# Substitutions in a minibinder against an Anaerofustis acyl-CoA thioester hydrolase

The target was a YbgC/YbaW family acyl-CoA thioester hydrolase from Anaerofustis.

Target sequence: MKDYEHKARYHETDKMGIIHHSNYIKWYEDARINFMDILGISYKKMEEAQIISPVLEVRSEYKNMVYFDDTVIIHVDIVKYNGIRLELKYIITNKESGEIVNIGYSKHCFLHNGKIINLKKHAPNFHEMFLNASKSI

Starting binder sequence: GRVVRITSPDFDAELEIRPDGSAVLTIRMRRRNLEKLLDASAKLTDRELEALSDRIPPVASFEAVAELAHEIWARALGR

The two are predicted to dock like this:
């Protein structure tokens, strides 16, 4: 459907009125959950199957500042998926100016009851959904 | 640019601070063999995947590391 929107909150700013760097990681998570819901790969359905997808690495590129009451748009792309490894990219733009303010990357694996799995083998329905989503342009 | 390394029991992180105030933060779980997992792709056998599983910690908050990185960034820029 559409990209995730977030209106920057006062409590997310530091003393100088700039959005604190830690909040972008929370924004990635919100955008990721929304993206997965749109694809029909909800975290709730995966958890019901005892599957979770932990974050193993985050990279955040802080290009331009975000201030209280700015609205940002977060676009999520799958940049790699192979059944074991999922890599996502987040492009965050200021809604008013269209400027890119942040680019994020996250790397994930999949666990079933605490064990690393290959979704192709252990959850072929989820595997096909991720695979099809990774092919969408 | 200035590069600052941040380590904790669960994370290795690197913060690059540029003169214009832009920055790059990378936060990686502190487990050497997890990089092999991410690089090795789908060729790993089930036995190899199980052996690596014992090294994945419970979910940890990346936000706490980014909080520290922001404070370092702010001090480096005189804020």
């Amino acid at each position: 459907m559409k990209d995730y929107e977030h209106k920057a909150r006062y409590h997310e700013t530091d003393k100088m009125g700039i959005i604190h760097h830690s909040n972008y990681i929370k924004w990635y998570e919100d955008a990721r959950i929304n993206f997965m819901d749109i694809l029909g790969i909800s975290y709730k359905k995966m958890e019901e199957a005892q599957i979770i997808s932990p974050v193993l690495e985050v990279r955040s590129e802080y290009k331009n500042m975000v201030y209280f009451d700015d609205t940002v748009i977060i676009h999520v792309d799958i940049v790699k998926y192979n059944g074991i490894r999922l890599e996502l990219k987040y492009i965050i733009t200021n809604k008013e100016s269209g400027e890119i303010v942040n680019i994020g990357y996250s790397k994930h694996c999949f666990l079933h009851n605490g064990k690393i799995i290959n979704l192709k083998k252990h959850a072929p329905n989820f595997h096909e959904m991720f695979l099809n989503a990774s092919k969408s342009i | 640019g200035r590069v600052v390394r941040i380590t904790s029991p669960d994370f290795d992180a690197e913060l690059e601070i540029r003169p214009d105030g832009s920055a790059v933060l990378t936060i990686r779980m502190r487990r050497r063999n997890l990089e092999k997992l991410l690089d090795a792709s789908a060729k790993l056998t089930d036995r190899e995947l199980e052996a690596l599983s014992d090294r994945i910690p419970p979910v940890a908050s990346f936000e706490a590391v980014a909080e520290l990185a922001h404070e370092i960034w702010a001090r480096a820029l005189g804020r």

Every structure and effect reported here was computed by prediction rather than measured.

## Design 1: Glu28, Glu37, Val38 and Leu62

The binder received glutamate in place of Arg28 and Leu37, valine in place of Leu38, and leucine in place of Phe62. Arg28 had formed a salt bridge with target Glu57, while Leu37 only grazed the target. Leu38 had lain against target Leu56, Arg85 and Lys107, and Phe62 against target Ile25 and Val55 through Val58.

Following these substitutions, the predicted complex was much less stable than the starting one. Glu28 put negative charge beside target Glu57, Glu37 made no lasting contact, and Val38 and Leu62 covered less surface. Repulsion and lost packing probably both contributed.

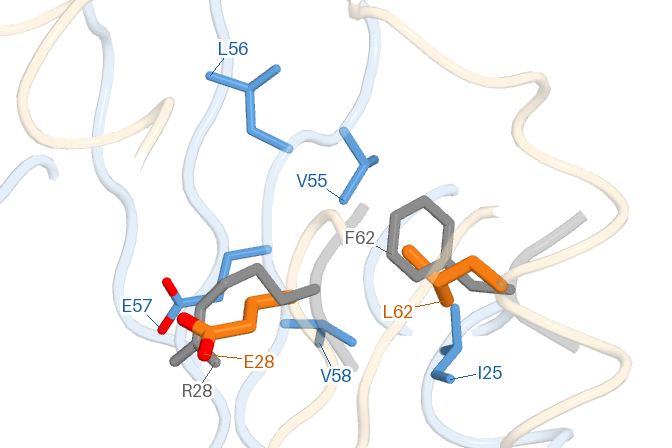
Leu62 and Glu28 with target Ile25 and Val55 through Val58, showing old side chains in gray, new ones in orange and target residues in blue. Each close-up shows one of several predicted models, with close polar atoms joined by dashes; a bond that most other predictions lack is treated as absent in the text.

## Design 2: Glycine in place of Ser53

Ser53, in the binder's second helix, had touched target Lys115 and hydrogen-bonded to the backbone of target Ile116.

Introducing glycine raised predicted binding, and this design became the current lead. Gly53 only brushed target Ile116, but binder Leu49 now packed against that residue, possibly outweighing the lost bond.

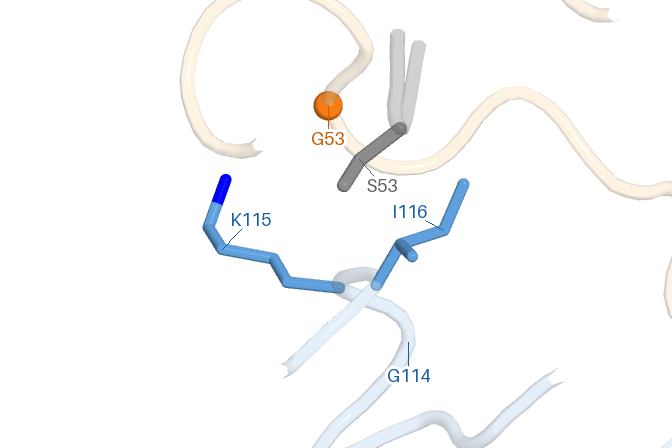
Glycine in place of Ser53, with target Gly114, Lys115 and Ile116.

## Design 3: Serine in place of Ala23

Ala23, in the binder's third strand, had packed against target Tyr62 and shared a backbone hydrogen bond with it.

Serine was expected to improve binding and was carried forward. Both contacts persisted, and binder Arg30 gained a salt bridge to target Glu57, although it also approached the positive target Lys107. The local contacts did not explain the gain.

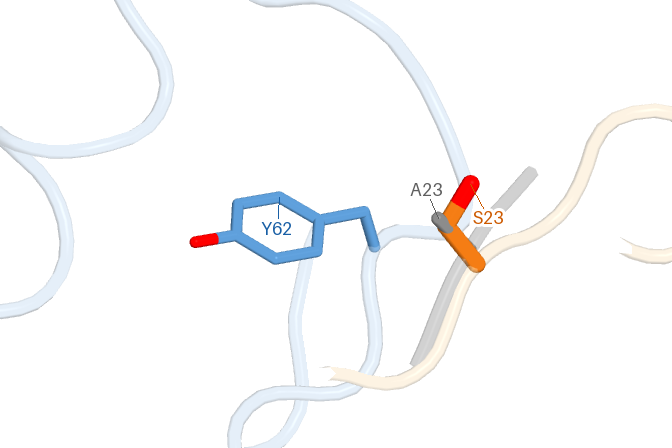
Serine in place of Ala23, with target Tyr62.

## Design 4: Isoleucine in place of Leu37

Leu37, in the binder's first helix, had no consistent target contact.

Compared with the current lead, isoleucine produced looser predicted binding. It just reached target Ile116, while the binder shifted and lost the Arg30 salt bridge, a possible cause of the decline.

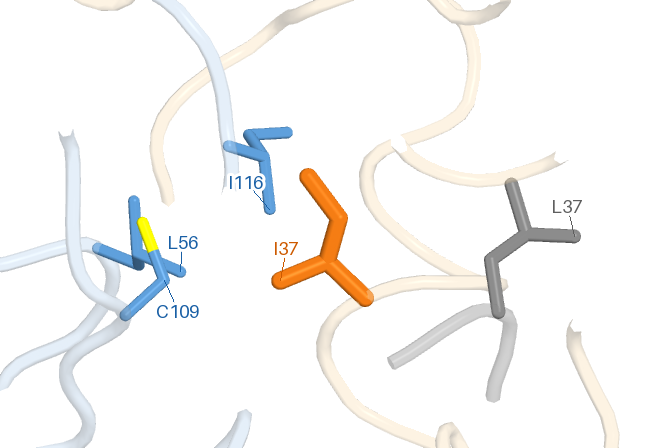
Isoleucine in place of Leu37, with target Leu56, Cys109 and Ile116 and the old binder superimposed on the new pose.

## Design 5: Asn31, Glu32, Ile37 and Ser53

The binder received asparagine in place of Arg31, glutamate in place of Arg32, isoleucine in place of Leu37, and serine in place of Gly53. The first three had no persistent target contacts, and Gly53 only skimmed target Gly114 and Ile116.

Predicted binding improved, making this design the current lead. Ile37 now packed against target Leu56 and Ile116, its backbone hydrogen-bonding to target Arg85. Ser53 recovered its original contacts, while Asn31 and Glu32 made none. No single substitution could be credited, but Ile37, unfavorable alone, evidently depended on its context.

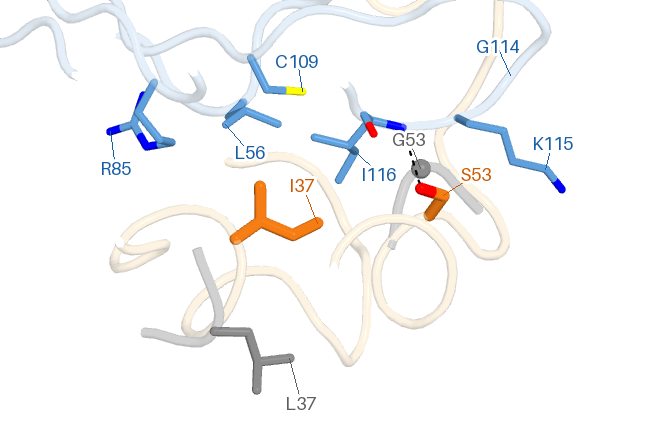
Ile37 and Ser53 with target Leu56, Arg85, Cys109 and Gly114 through Ile116, the old binder superimposed on the new pose.

## Design 6: Tyrosine in place of Leu49

Leu49, in the binder's second helix, had rested on target Ile84, Ile116 and Ile117.

With tyrosine, the modelled complex was less stable. Tyr49 hydrogen-bonded to the backbone of target Ile116 but gave up the packing, suggesting that this nonpolar patch suited leucine better than a bulky ring.

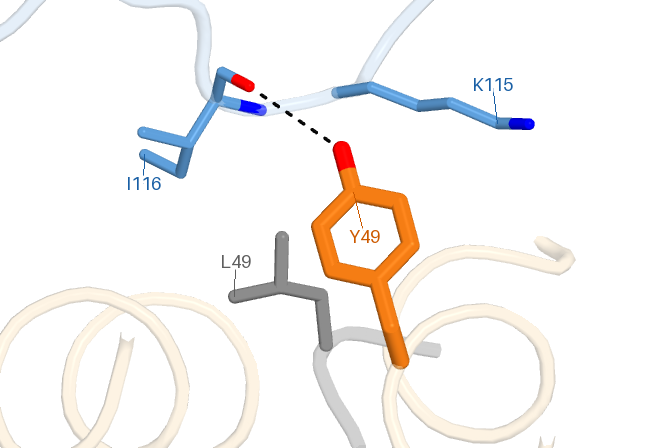
Tyrosine in place of Leu49, with target Lys115 and Ile116 and the old binder superimposed on the new pose.

## Design 7: Methionine in place of Leu38

Leu38, in the binder's first helix, had contacted target Leu56 and Lys107, with a backbone hydrogen bond to target Arg85.

Introducing methionine lowered predicted binding. Met38 kept these contacts and added packing against target Arg85, so contacts alone did not explain the loss. Its more flexible side chain may have been costlier to immobilize.

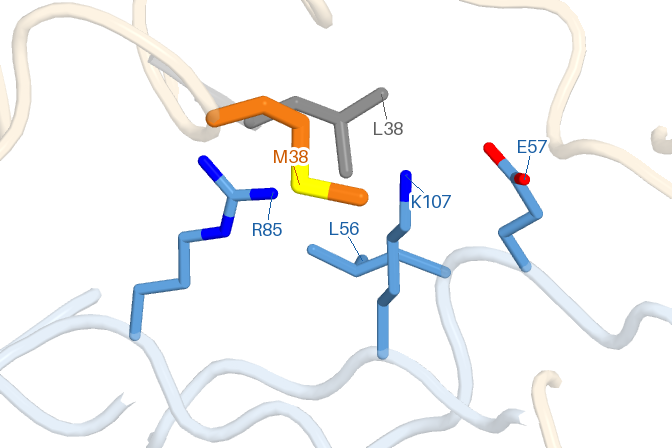
Methionine in place of Leu38, with target Leu56, Glu57, Arg85 and Lys107.

## Design 8: Isoleucine in place of Leu49

Binder Leu49 had covered target Ile84, Ile116 and Ile117.

Isoleucine was expected to weaken binding greatly, and it scarcely reached target Ile116. These isomers differ in where they branch, so shape apparently mattered as well as hydrophobicity.

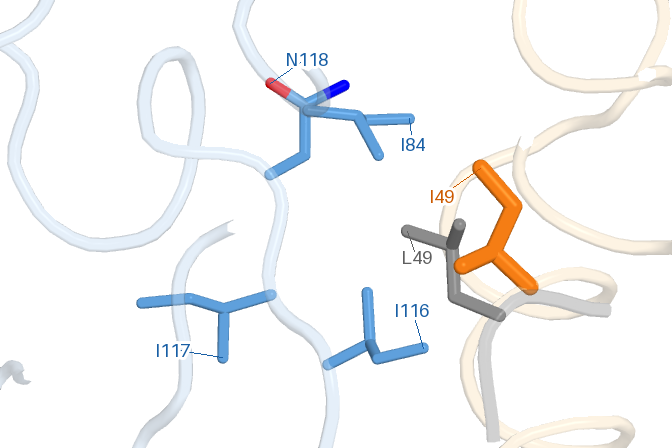
Isoleucine in place of Leu49, with target Ile84, Ile116, Ile117 and Asn118.

## Design 9: Alanine in place of Leu25

Leu25, in the binder's third strand, had paired with target Ser60 through a backbone hydrogen bond.

Alanine produced roughly equivalent predicted binding, and the current lead stood. The bond survived, suggesting that this position contributed mainly through its backbone.

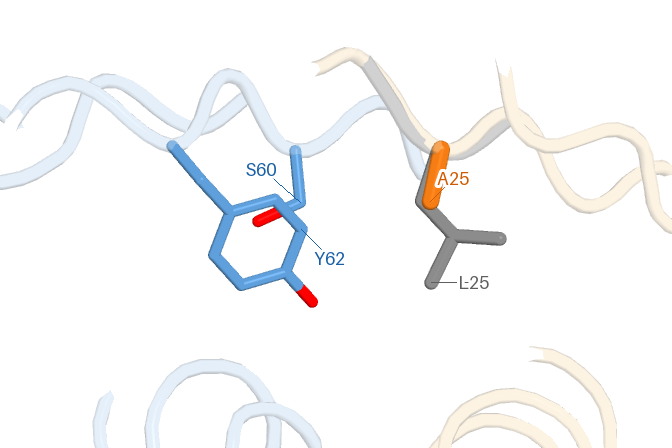
Alanine in place of Leu25, with target Ser60 and Tyr62.

## Design 10: Leu29, Lys37, Tyr60 and Phe65

The binder received leucine in place of Met29, lysine in place of Ile37, tyrosine in place of Ala60, and phenylalanine in place of Val65. Met29 and Ile37 had both packed against target Leu56, Ala60 had bonded to the backbone of target Val55, and Val65 had touched target Ile25, Val55 and Val58.

Predicted binding deteriorated against the current lead. Tyr60 reached target Ile52 and Pro54, and Phe65 spanned target Val55 through Val58. However, Leu29 kept only its backbone bond and Lys37 lost contact. Uncovering target Leu56 may have outweighed the aromatic additions.

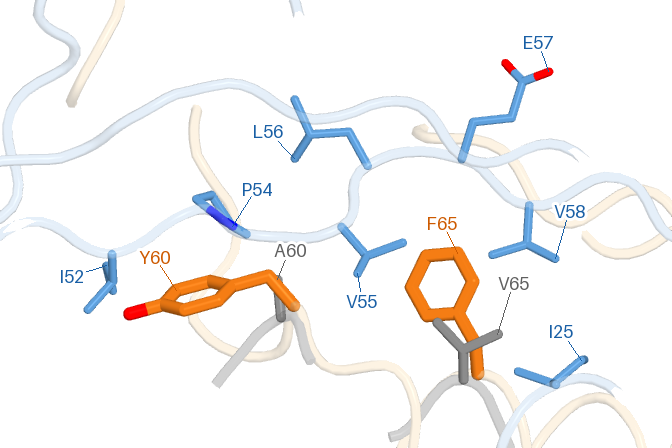
Phe65 and Tyr60 with target Ile25, Ile52 and Pro54 through Val58.

## Design 11: Valine in place of Leu38

Binder Leu38 had reached target Leu56 and Lys107 and bonded to target Arg85.

Following this substitution, the predicted complex was far less stable. Val38 retained only packing against target Arg85. Valine was probably too short, and its early branching is also less favorable in helices.

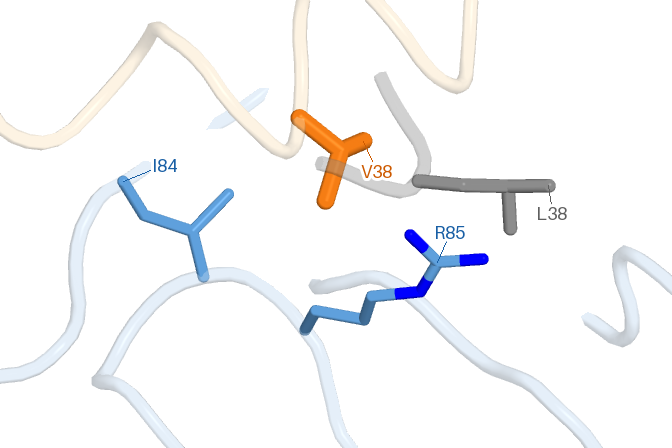
Valine in place of Leu38, with target Ile84 and Arg85 and the old binder superimposed on the new pose.

## Design 12: Glutamine in place of Arg79

The binder's terminal Arg79 had formed a salt bridge with target Asp14.

Introducing glutamine left predicted binding essentially intact, and the current lead was kept. The bridge disappeared, suggesting that this pairing at the chain's end was worth little.

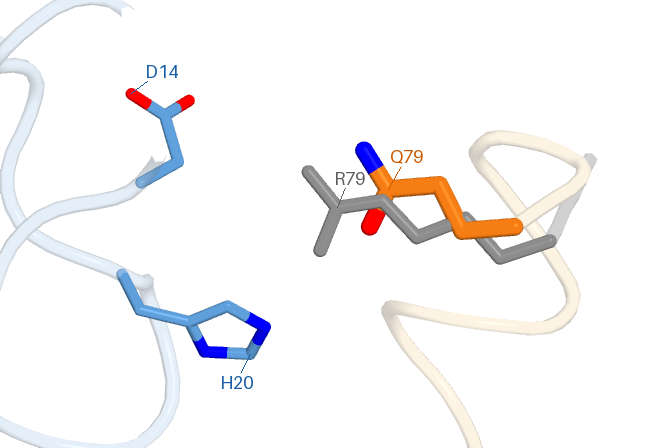
Glutamine in place of Arg79, with target Asp14 and His20.

## Design 13: Asparagine in place of Ile27

Ile27, in the binder's third strand, had shared a backbone hydrogen bond with target Val58.

Asparagine was expected to weaken binding sharply. That bond remained, but binder Ser23, Thr26 and Ile37 lost packing contacts. Asparagine is polar and a poorer strand former, so it may have unsettled the binder's own structure.

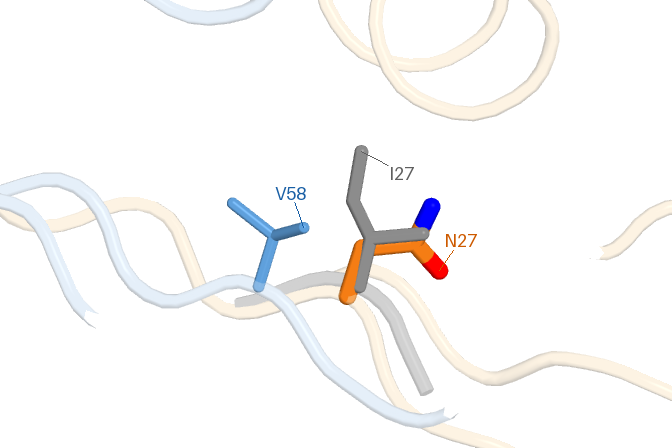
Asparagine in place of Ile27, with target Val58.

## Design 14: Threonine in place of Asp46

Asp46, in the binder's second helix, had formed a salt bridge with target Lys121.

Against the current lead, threonine produced much looser predicted binding. Thr46 only grazed target Lys121 and His122, and the missing negative charge was a likely cause.

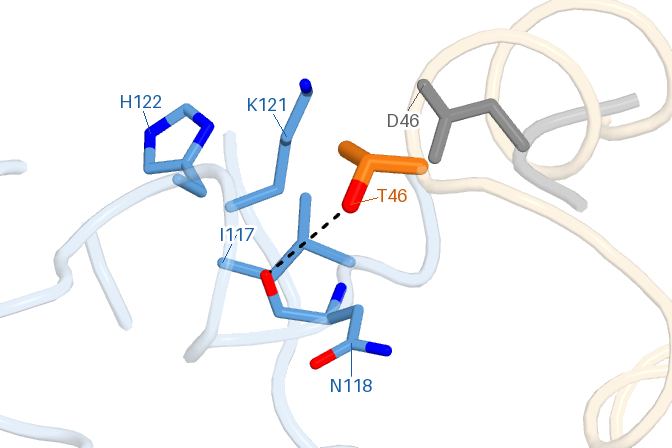
Threonine in place of Asp46, with target Ile117, Asn118, Lys121 and His122.

## Design 15: Trp24, Phe29, Tyr42 and Ile49

The binder received tryptophan in place of Val24, phenylalanine in place of Met29, tyrosine in place of Ala42, and isoleucine in place of Leu49. On the target, Val24 had touched Arg59 and Glu61, Met29 had touched Leu56, Ala42 had engaged Asn82 and Asn118, and Leu49 had covered the isoleucine patch.

Predicted binding deteriorated severely. Trp24 and Phe29 kept their predecessors' partners, Tyr42 lost contact, and Ile49 touched only target Ile116. Ile49 had been very unfavorable alone and could have accounted for the decline.

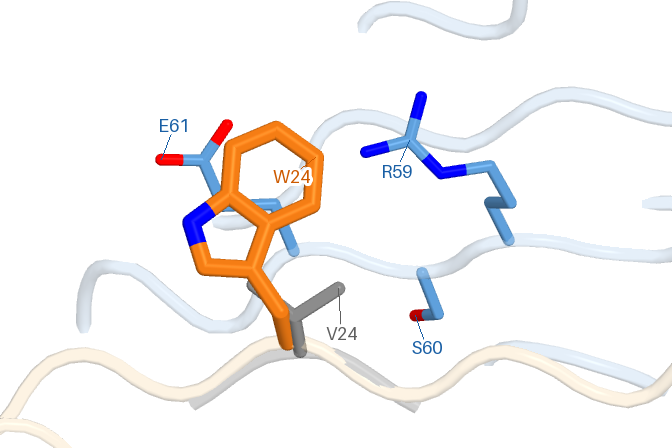
Tryptophan in place of Val24, with target Arg59, Ser60 and Glu61.

## Design 16: Leucine in place of Ala60

Ala60, in a binder loop, had bonded backbone to backbone with target Val55.

With leucine, the modelled complex was about equally stable, leaving the current lead in place. Leu60 kept the bond and packed against target Pro54, but binder Ile56 lost that same contact, perhaps cancelling the gain. Binder Ile37 also lost contact with target Leu56 and Arg85, so those contacts were apparently not decisive alone.

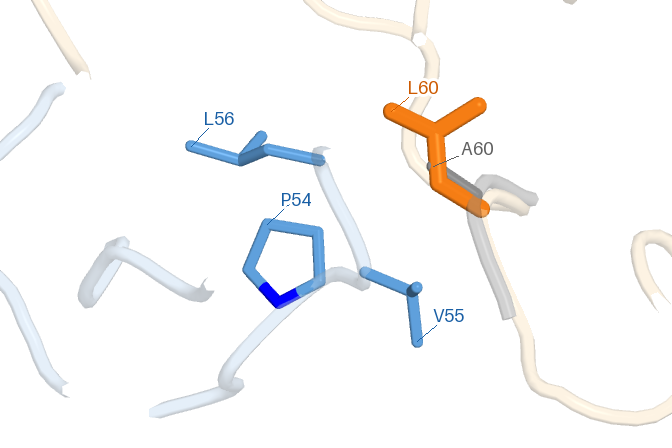
Leucine in place of Ala60, with target Pro54, Val55 and Leu56.

## Design 17: Leucine in place of Glu50

Glu50, in the binder's second helix, had lain against target Lys115 and formed a salt bridge with it.

Introducing leucine lowered predicted binding substantially. Leu50 preserved the packing without the bridge, implying that charge was the important feature.

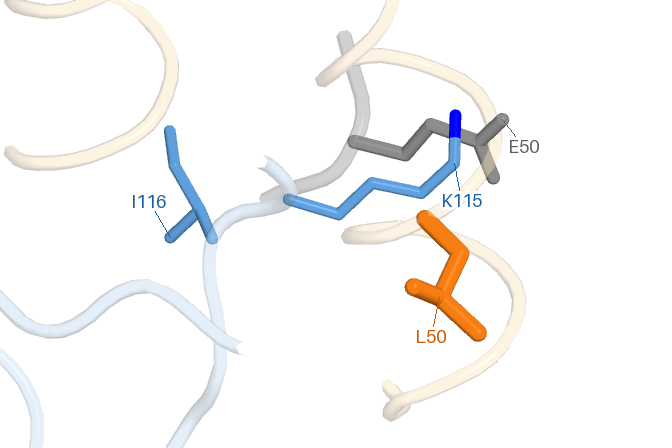
Leucine in place of Glu50, with target Lys115 and Ile116.

## Design 18: Phenylalanine in place of Trp73

Trp73, in the binder's third helix, had packed against target His21 and Tyr62 and hydrogen-bonded to the latter.

Phenylalanine was expected to leave binding much as it was and was not retained. It kept both packing contacts without the bond, so an aromatic ring seemed sufficient.

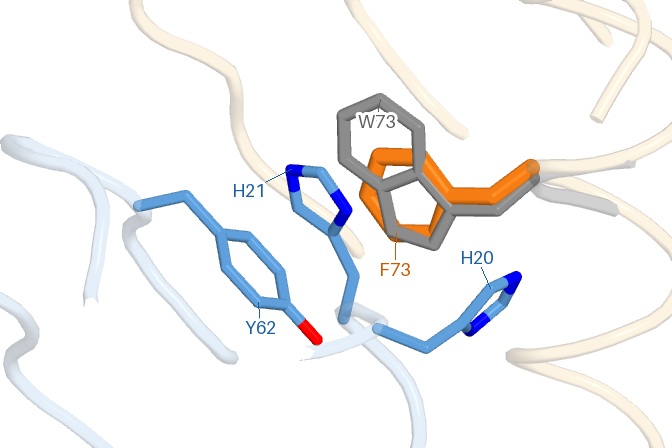
Phenylalanine in place of Trp73, with target His20, His21 and Tyr62.

## Design 19: Phenylalanine in place of Ala40

Ala40, in a binder loop, had hydrogen-bonded through its backbone to target Asn82.

Compared with the current lead, phenylalanine produced far looser predicted binding. Phe40 made no stable contact, and binder Ile37 lost its target partners. The large ring may have displaced the loop.

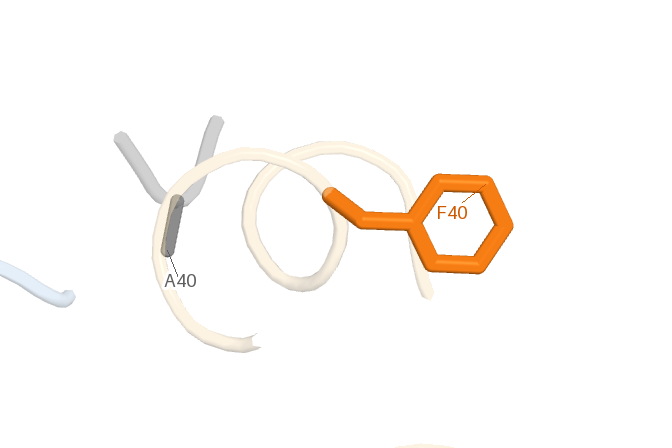
Phenylalanine in place of Ala40, with the old binder superimposed on the new pose and no target residue near enough to draw.

## The final design and the target's preferences

Design 5 was the best overall, with a confidently modelled interface and predicted binding far better than at the start. It carried Ser23, Asn31, Glu32 and Ile37, with position 53 back at its original serine.

Final binder sequence: GRVVRITSPDFDAELEIRPDGSSVLTIRMRNENLEKILDASAKLTDRELEALSDRIPPVASFEAVAELAHEIWARALGR

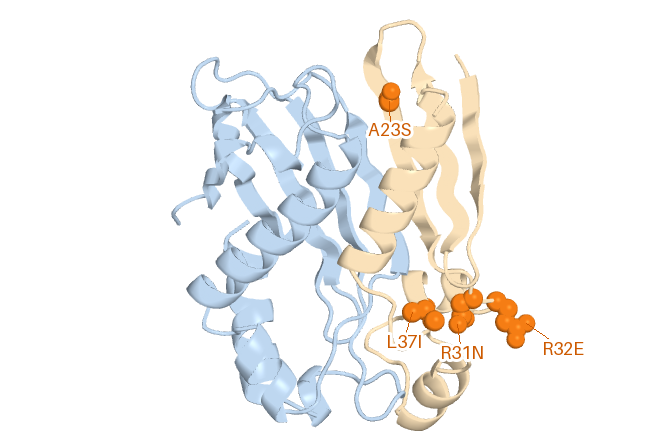
The final complex, with the target pale blue, the binder pale orange and side chains differing from the start as orange spheres.

The predictions favored a binder strand pairing through positions 23, 25, 27 and 29 with target Tyr62, Ser60, Val58 and Leu56, with isoleucine preferred to asparagine at 27. They favored leucine at binder position 38, against target Leu56 and Lys107, and at 49, against target Ile84, Ile116 and Ile117. Acidic side chains at binder positions 46 and 50 suited target Lys121 and Lys115, and a small residue suited position 40. Binder Arg28, Met29, Ile37 and Phe62 also carried interface contacts, although their individual value remained uncertain.

Binder positions 25, 60, 73 and 79 tolerated the single substitutions tried. The predictions disfavored reshaping either key leucine, neutralizing either acidic residue, or adding bulk at position 40.